How can a small protein grip a greasy patch that is ringed with charge? This site on bacterial phosphoribosyl-ATP diphosphatase sets hydrophobic side chains among glutamates and lysines, so a binder has to cover the nonpolar surface while leaving the charges paired or exposed to water.

Target sequence: MQTLAQTVQDSAQSNNEKSYTKYLLTEGIEKITKKYGEEAFEVVIEAIKGDKKAFVSEVADELYHLFVLMHALGVDFSEIEAELARRHHKRNNFKG

Starting minibinder: QSVVEKIDELLPMLSPRKRRQARPILDEAKSTFRAMDVPPSLRKFARIMRLKAQLIAVMARHQ

Folding the sequences together gives this model.
């Protein structure tokens, strides 16, 4: 997860005008969410089909576009980790 | 392979009951995906997320 998040951040800062990540960021949130929505729907399709290799491929595509969207919103992956840690501590402190 | 093509491939793989329940959801999804660039919008994205959740619910039912 951190490696993919770092790869997206590196691509966003690249001088390469043909970087796909830079292309998506230039196009804007509507384009990024279009791609994310396509991949997210395809993950469900591949899960229903039971095609494990295709499912893994679509999950990777979904995660990539999620990280691009996070970058467009100025959200670092560490903020996600902190929220998950907060939920874990809440569950452990909250007598369940 | 486009998401619309993948939807068309999925339908015949479903049981008759699941296919009947999923078809209206998948038909609306295909229509929405075909329209997503004319113009792209967060409303269309939100619609796809709702349709995804509905499809998951159909597939999770024990029948």
């Amino acid at each position: 997860m951190q490696t993919l998040a770092q790869t997206v951040q590196d691509s966003a800062q690249s001088n390469n005008e043909k970087s796909y990540t830079k292309y998506l960021l230039t196009e804007g949130i509507e384009k990024i969410t279009k791609k994310y929505g396509e991949e997210a729907f395809e993950v469900v399709i591949e899960a229903i089909k039971g095609d494990k290799k295709a499912f893994v491929s679509e999950v990777a595509d979904e995660l990539y576009h999620l990280f691009v969207l996070m970058h467009a919103l100025g959200v670092d992956f560490s903020e996600i980790e902190a929220e998950l840690a907060r939920r874990h501590h809440k569950r452990n402190n909250f007598k369940g | 392979q486009s998401v619309v093509e993948k939807i068309d491939e999925l339908l015949p793989m479903l049981s008759p009951r699941k296919r009947r329940q999923a078809r209206p959801i998948l038909d609306e999804a295909k229509s929405t995906f075909r329209a997503m660039d004319v113009p792209p919008s967060l409303r269309k994205f939100a619609r796809i997320m709702r349709l995804k959740a509905q499809l998951i619910a159909v597939m999770a039912r024990h029948q």

The 63-residue binder lays three helices against target Gly37, Phe41, Val44, Ile45 and Ile48. All structures and outcomes here are computed, so experiments might tell a different story. Every substitution is in the binder, and each mutant is compared with the parent, the best design so far.

## Leu14 and Leu51

Is predicted binding worse or better with p.Leu14Tyr and p.Leu51Thr?

Far worse. In the parent, loop residue Leu14 only grazes target Ile48, as Leu51 in helix 3 does target Phe41. The mutant cannot be placed reliably on the target. The leucines may support the binder's own fold, but their effects cannot be separated.

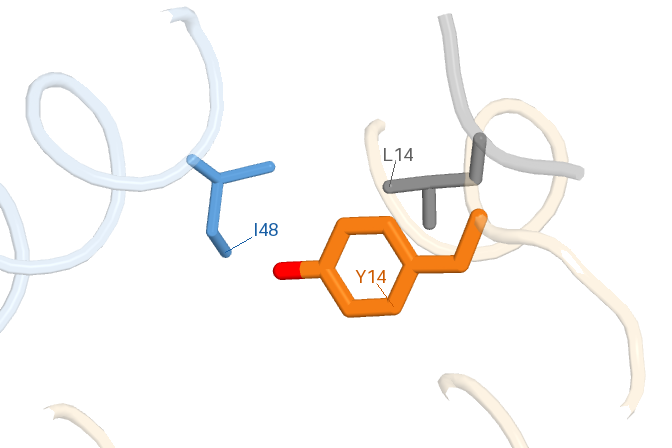
Close-up of p.Leu14Tyr with target Ile48, showing the old side chain in gray, the new one in orange and the target in blue. Dashes in these pictures mark polar contacts in a single prediction; a bond that most other predictions lack is treated as absent in the text.

## Gln1 and Leu10

Could you say whether p.Gln1Leu with p.Leu10Phe is favorable for binding?

No, the prediction is highly unfavorable. The parent's terminal Gln1 brushes target Glu42, while Leu10 in helix 1 rests against target Ile45 and Ile48. A phenyl ring may be too bulky there, though the mutant's position is uncertain and either substitution could contribute.

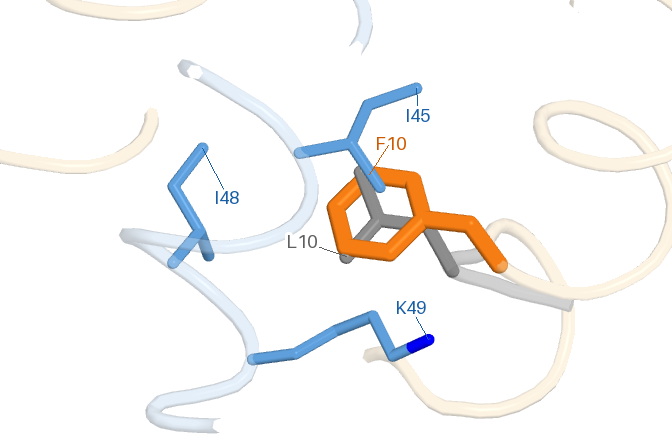
The p.Leu10Phe site with target Ile45, Ile48 and Lys49.

## Glu9 and Leu14

Imagine the parent with only p.Glu9Asp and p.Leu14Lys added: how would affinity compare?

It is predicted to be much lower, with no dependable bound arrangement. The parent's Glu9, in helix 1, has no lasting target contact, and Leu14 hardly reaches target Ile48, so the contacts do not explain the drop. Both mutants lacking Leu14 fare badly, hinting at a structural role.

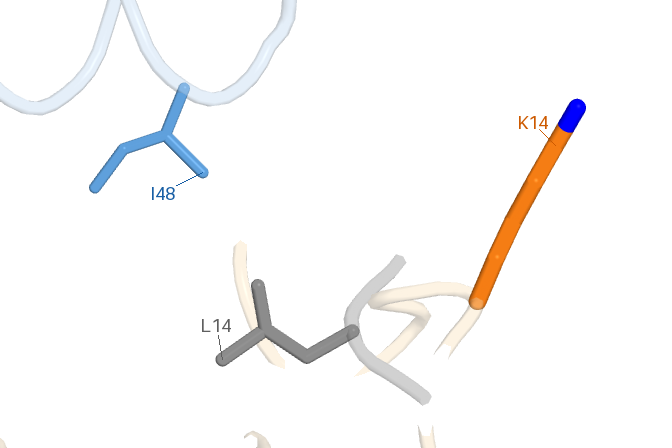
The p.Leu14Lys substitution overlaid on the parent's pose, with target Ile48.

## Val3 and Pro40

Do p.Val3Tyr and p.Pro40Lys compromise binding relative to the parent?

Yes, severely, according to the prediction. Val3 in helix 1 lies against target Phe41 and Glu42, with a backbone hydrogen bond to the latter, and loop residue Pro40 meets target Glu30. Tyrosine might crowd its neighbors, or lysine loosen the loop, but no trustworthy complex emerges to show which.

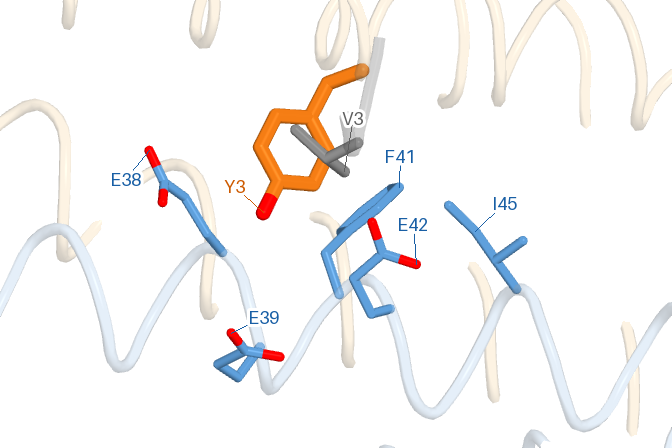
The p.Val3Tyr site with target Glu38, Glu39, Phe41, Glu42 and Ile45.

## Leu10

Is binding preserved in the p.Leu10Lys mutant?

No, computed binding is greatly reduced, and the binder's placement becomes uncertain. Leucine gives target Ile45 and Ile48 a nonpolar partner. Lysine would bring a charge to that surface, where shedding water is costly, so position 10 probably needs a well-fitting hydrophobic side chain.

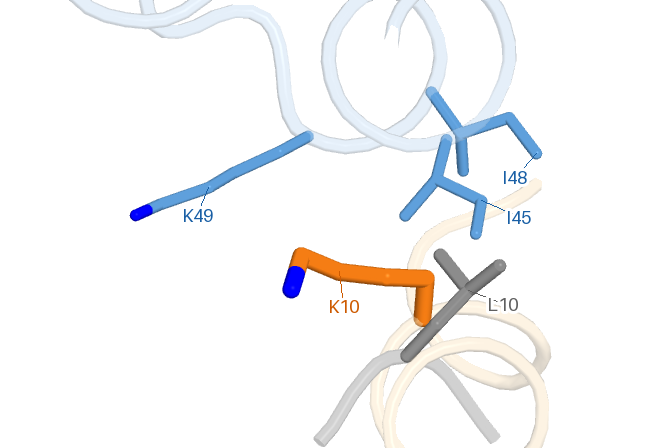
The p.Leu10Lys site with target Ile45, Ile48 and Lys49.

## Pro40

Is modelled binding worse or better with p.Pro40Arg?

Worse. Proline sits against target Glu30, with which arginine could in principle pair, but the mutant has no reliable bound geometry. As with the earlier lysine, the loop may miss the rigidity of the proline ring.

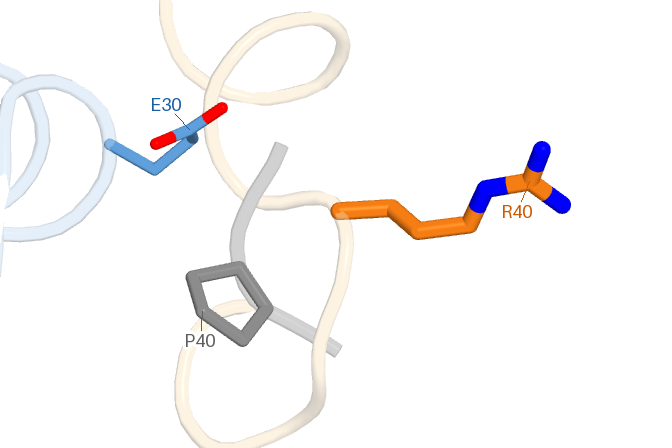
The p.Pro40Arg substitution overlaid on the parent's pose, with target Glu30.

## Arg43 and Lys52

Would you call p.Arg43Ala with p.Lys52Arg a favorable change?

Yes, it is predicted to be favorable, and this mutant becomes the parent. Both positions are in helix 3. Arg52 keeps the lysine's contacts with target Ala40, Phe41 and Val44 and adds a salt bridge to target Glu62, while binder Phe33 loses touch with target Gly37. Position 43 has no steady target partner before or after. Arginine's longer reach plausibly explains the gain, although neither substitution is tested alone.

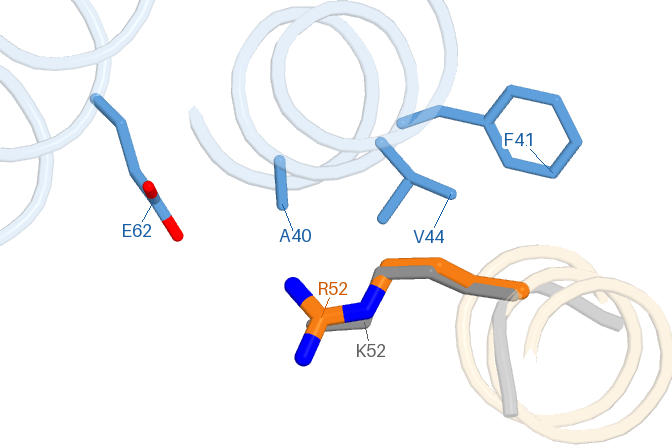
The p.Lys52Arg site with target Ala40, Phe41, Val44 and Glu62.

## Phe33 and Arg52

Suppose the new parent acquires p.Phe33Leu and p.Arg52Leu: how would affinity compare?

Expected affinity is far lower, and the complex is poorly defined. Phe33 in helix 2 covers target Glu38 and Phe41, for which leucine offers less surface. At position 52, leucine cannot form the salt bridge to target Glu62. Either loss could matter.

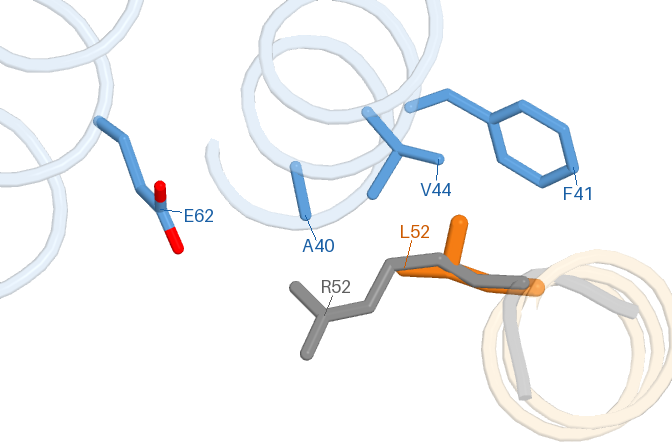
The p.Arg52Leu site with target Ala40, Phe41, Val44 and Glu62.

## Lys6 and Ile48

Do p.Lys6Met and p.Ile48Tyr compromise binding?

Yes, predicted binding falls sharply, leaving no convincing placement. Lys6 in helix 1 lies along target Glu42 and Ile45 and forms salt bridges with target Glu42, Glu46 and Glu58, which neutral methionine cannot do. The binder's Ile48, in helix 3, sits against target Gly37, where tyrosine may lack room.

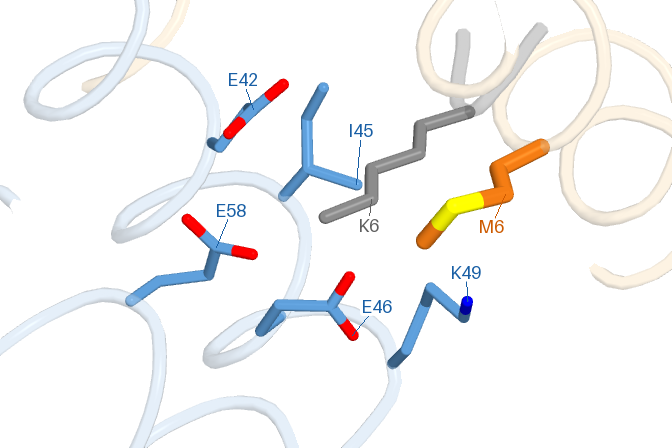
The p.Lys6Met substitution overlaid on the parent's pose, with target Glu42, Ile45, Glu46, Lys49 and Glu58.

## Ile7

Is binding preserved with p.Ile7Met?

No, it is reduced in the prediction. Both side chains reach from helix 1 to target Phe41, and binder Phe33 even regains target Gly37, so the contacts leave the decline unexplained. Flexible methionine may simply cost more to hold in place than branched isoleucine.

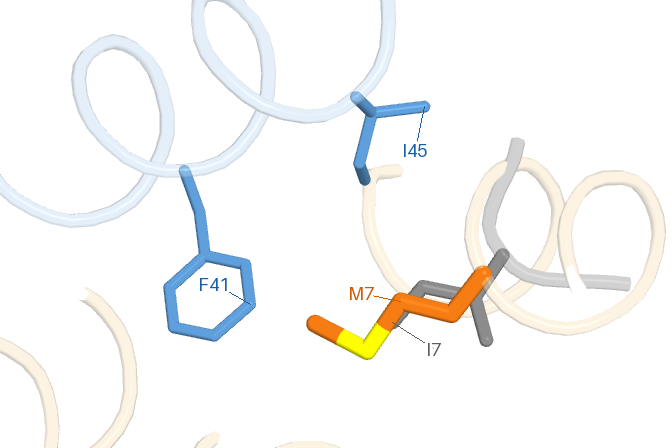
The p.Ile7Met site with target Phe41 and Ile45.

## Ala22 and Val38

Is computed binding worse or better with p.Ala22Val and p.Val38Glu?

Much worse. Neither helix 2 residue steadily touches the target in the parent, and the mutant's binding mode is unresolved. Contacts offer no explanation, though the binder's own packing may be disturbed.

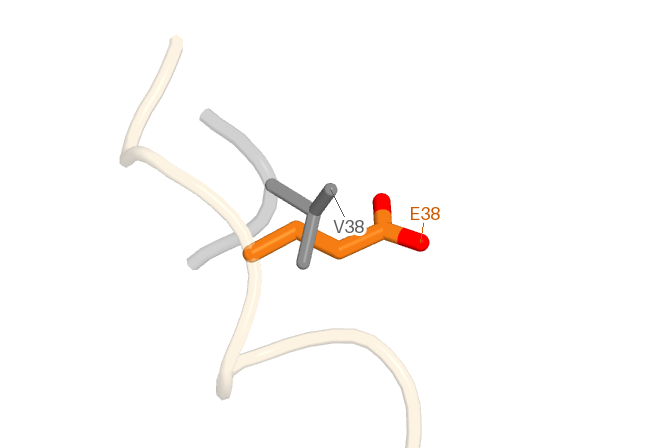
The p.Val38Glu site, with no target residue near enough to draw.

## Ser2 and Ala22

Could you say whether p.Ser2Thr with p.Ala22Thr is favorable?

Yes, modelled binding improves, and both substitutions pass into the parent. Near the chain's start, Thr2 skims target Glu42 just as serine does, while position 22 still has no settled target contact. The contacts do not account for this gain or reveal which threonine matters.

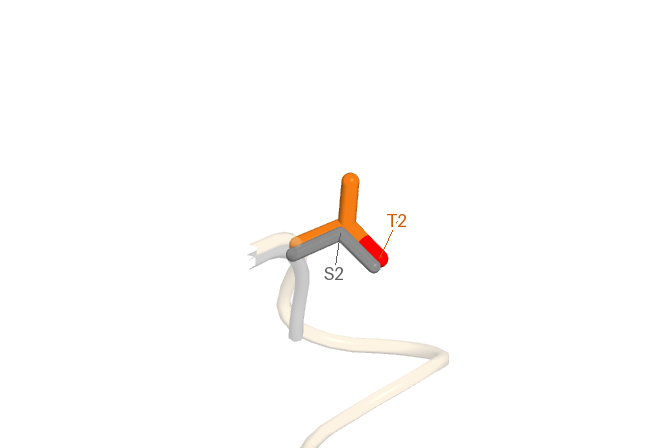
The p.Ser2Thr site, with no target residue close enough to show.

## Phe45 and Met59

Picture this parent with p.Phe45Leu and p.Met59Tyr: how would affinity compare?

It is predicted to be far lower. In helix 3, Phe45 spans target Thr33, Tyr36 and Gly37, whereas leucine reaches only Thr33. Farther along, Tyr59 keeps methionine's contact with target Ile48. Binder Leu10 gains target Lys49, but binder Ile48 leaves target Gly37 and binder Asp37 loses a salt bridge to target Lys31. Since glycine has no side chain, it may leave a hollow that the ring fills better than leucine.

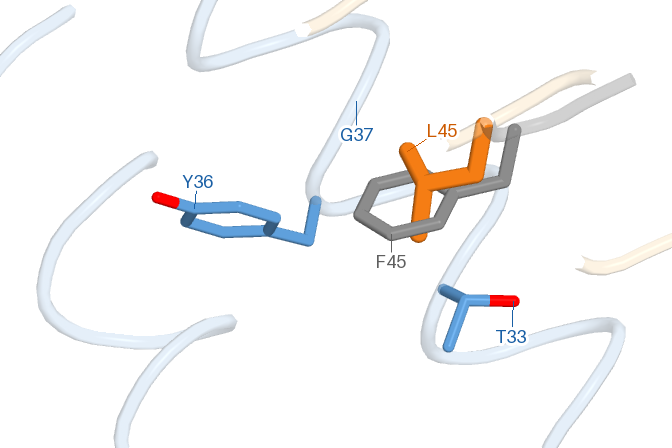
The p.Phe45Leu site with target Thr33, Tyr36 and Gly37.

## Phe45 and Met49

Do p.Phe45Ile and p.Met49Phe compromise binding?

Yes, the computed loss is large. Binder Ile45 touches target Thr33 and Lys34, giving up Tyr36 and Gly37. A helical turn away, Phe49 keeps methionine's contact with target Gly37 and adds Tyr36. Meanwhile, binder Leu42 leaves target Thr33, and binder Asp37 loses its bridge to target Lys31 and its packing against Lys34. A ring at position 49 apparently cannot stand in for one at 45.

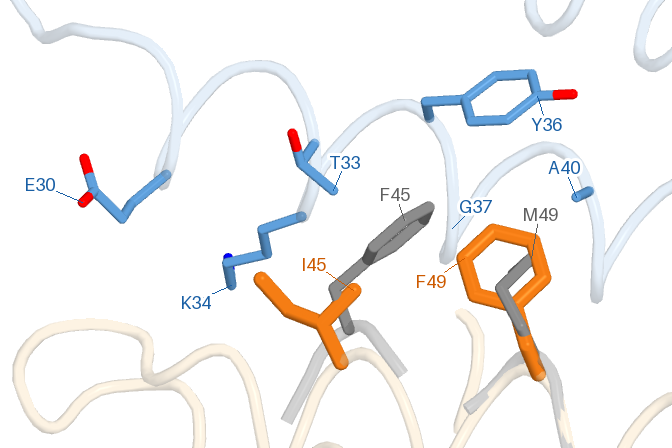
The p.Phe45Ile and p.Met49Phe sites with target Glu30, Thr33, Lys34, Tyr36, Gly37 and Ala40.

## Glu9 and Phe33

Is binding preserved with p.Glu9Phe and p.Phe33Trp?

No, it is expected to be much weaker. Position 9 loses a faint contact with target Lys49. Trp33 keeps target Glu38 but trades Phe41 for Gly37. Binder Val3 gains target Glu38, while binder Pro40 parts from target Glu30 and binder Asp37 loses the same contacts as in the previous mutant. The larger ring may fit poorly beside target Phe41, though its effect is not isolated.

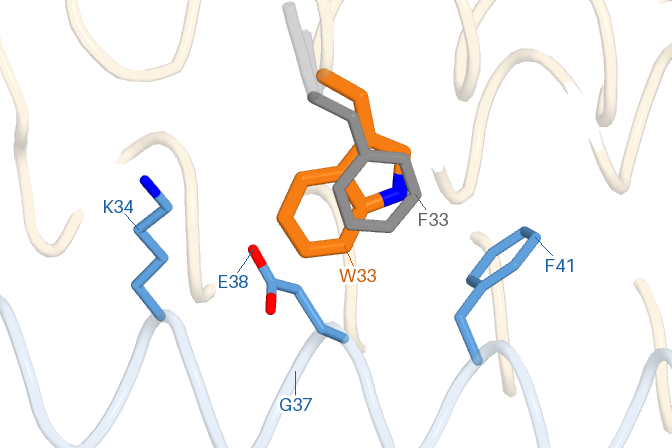
The p.Phe33Trp site with target Lys34, Gly37, Glu38 and Phe41.

## Arg61

Is predicted binding worse or better with p.Arg61Ser?

Neither; it is about the same, and the parent is kept. Position 61, in the binder's tail, makes no sustained target contact as arginine or serine, which fits its apparent indifference to this change in size and charge.

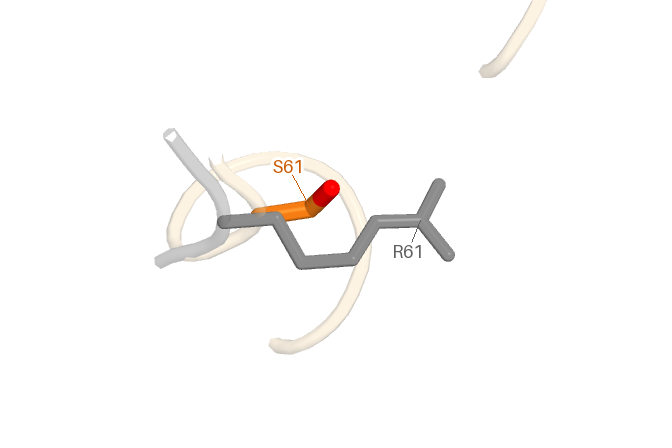
The p.Arg61Ser site, with no target residue within drawing range.

## Lys6 and Leu55

Would you call p.Lys6Tyr with p.Leu55Trp a favorable change?

No, it is predicted to be strongly unfavorable, and where the mutant sits is unclear. Tyrosine, like methionine before it, lacks the charge that pairs Lys6 with target Glu42, Glu46 and Glu58. Leu55 in helix 3 nestles among target Phe41, Val44 and Ile48, where tryptophan may be too large. Either substitution, or both, could be responsible.

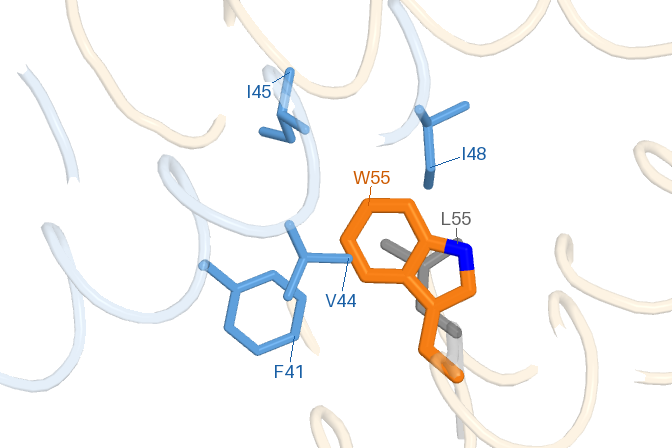
The p.Leu55Trp site with target Phe41, Val44, Ile45 and Ile48.

## Pro39

Imagine a mutant that differs from the parent only by p.Pro39Arg: how would affinity compare?

Predicted affinity is higher, and the substitution is kept. Neither side chain at this loop position steadily engages the target. Elsewhere, binder Val3 regains its backbone hydrogen bond to target Glu42, and binder Phe33 regains target Gly37. Binder Asp37, however, loses its bridge to target Lys31 and its packing against Lys34, and nears the like charge of target Glu38. The benefit may be indirect, with the altered loop letting the helices settle differently.

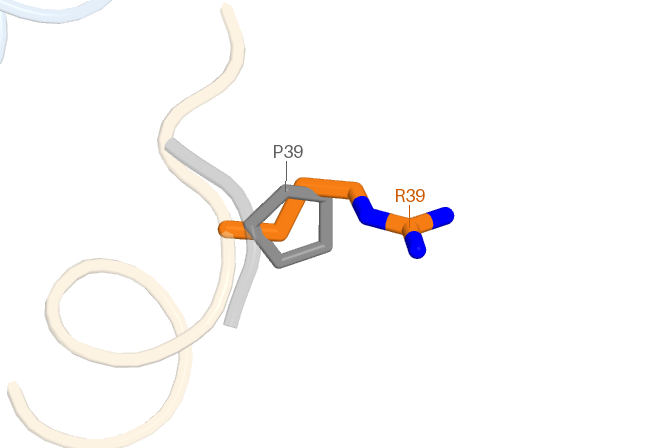
The p.Pro39Arg site, with no target residue near enough to include.

## What the target wants

The best design overall is this last mutant, carrying p.Ser2Thr, p.Ala22Thr, p.Pro39Arg, p.Arg43Ala and p.Lys52Arg. It is predicted to bind far better than the starting design, and its interface is modelled with confidence.

Final sequence: QTVVEKIDELLPMLSPRKRRQTRPILDEAKSTFRAMDVRPSLAKFARIMRLRAQLIAVMARHQ

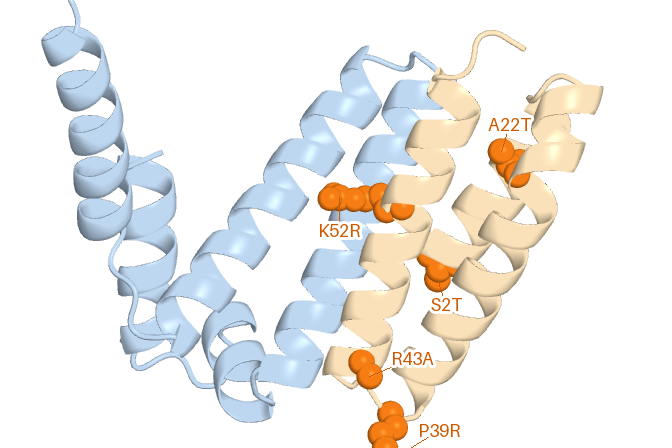
The whole final complex, with the target in pale blue, the binder in pale orange and the side chains that differ from the start as orange spheres.

The predictions favor a closely fitted nonpolar cover over the middle of the site. Binder Val3, Ile7, Leu26, Ala29, Phe33 and Leu55 surround target Phe41, while binder Leu10, Ile56 and Met59 extend the cover across target Val44, Ile45 and Ile48. Phenylalanine appears to suit binder positions 33 and 45, where flat rings can lie close to target Gly37.

At the acidic rim, they favor long, positively charged side chains that both pack and pair: binder Lys6 with target Glu42, Glu46 and Glu58, and binder Arg52 with target Glu62. In the binder's loop, they prefer proline at position 40 but arginine at 39, so a residue without a target contact of its own can still matter.

The clearest things to avoid, each tested alone, are lysine at binder position 10, methionine at 7 and arginine at 40. With less certainty, because the substitutions come in pairs, the predictions also disfavor removing the charge at 6 or 52, replacing Leu14, trading the rings at 33 and 45 for aliphatic side chains, and putting bulkier aromatics at 3, 10, 33, 48 or 55.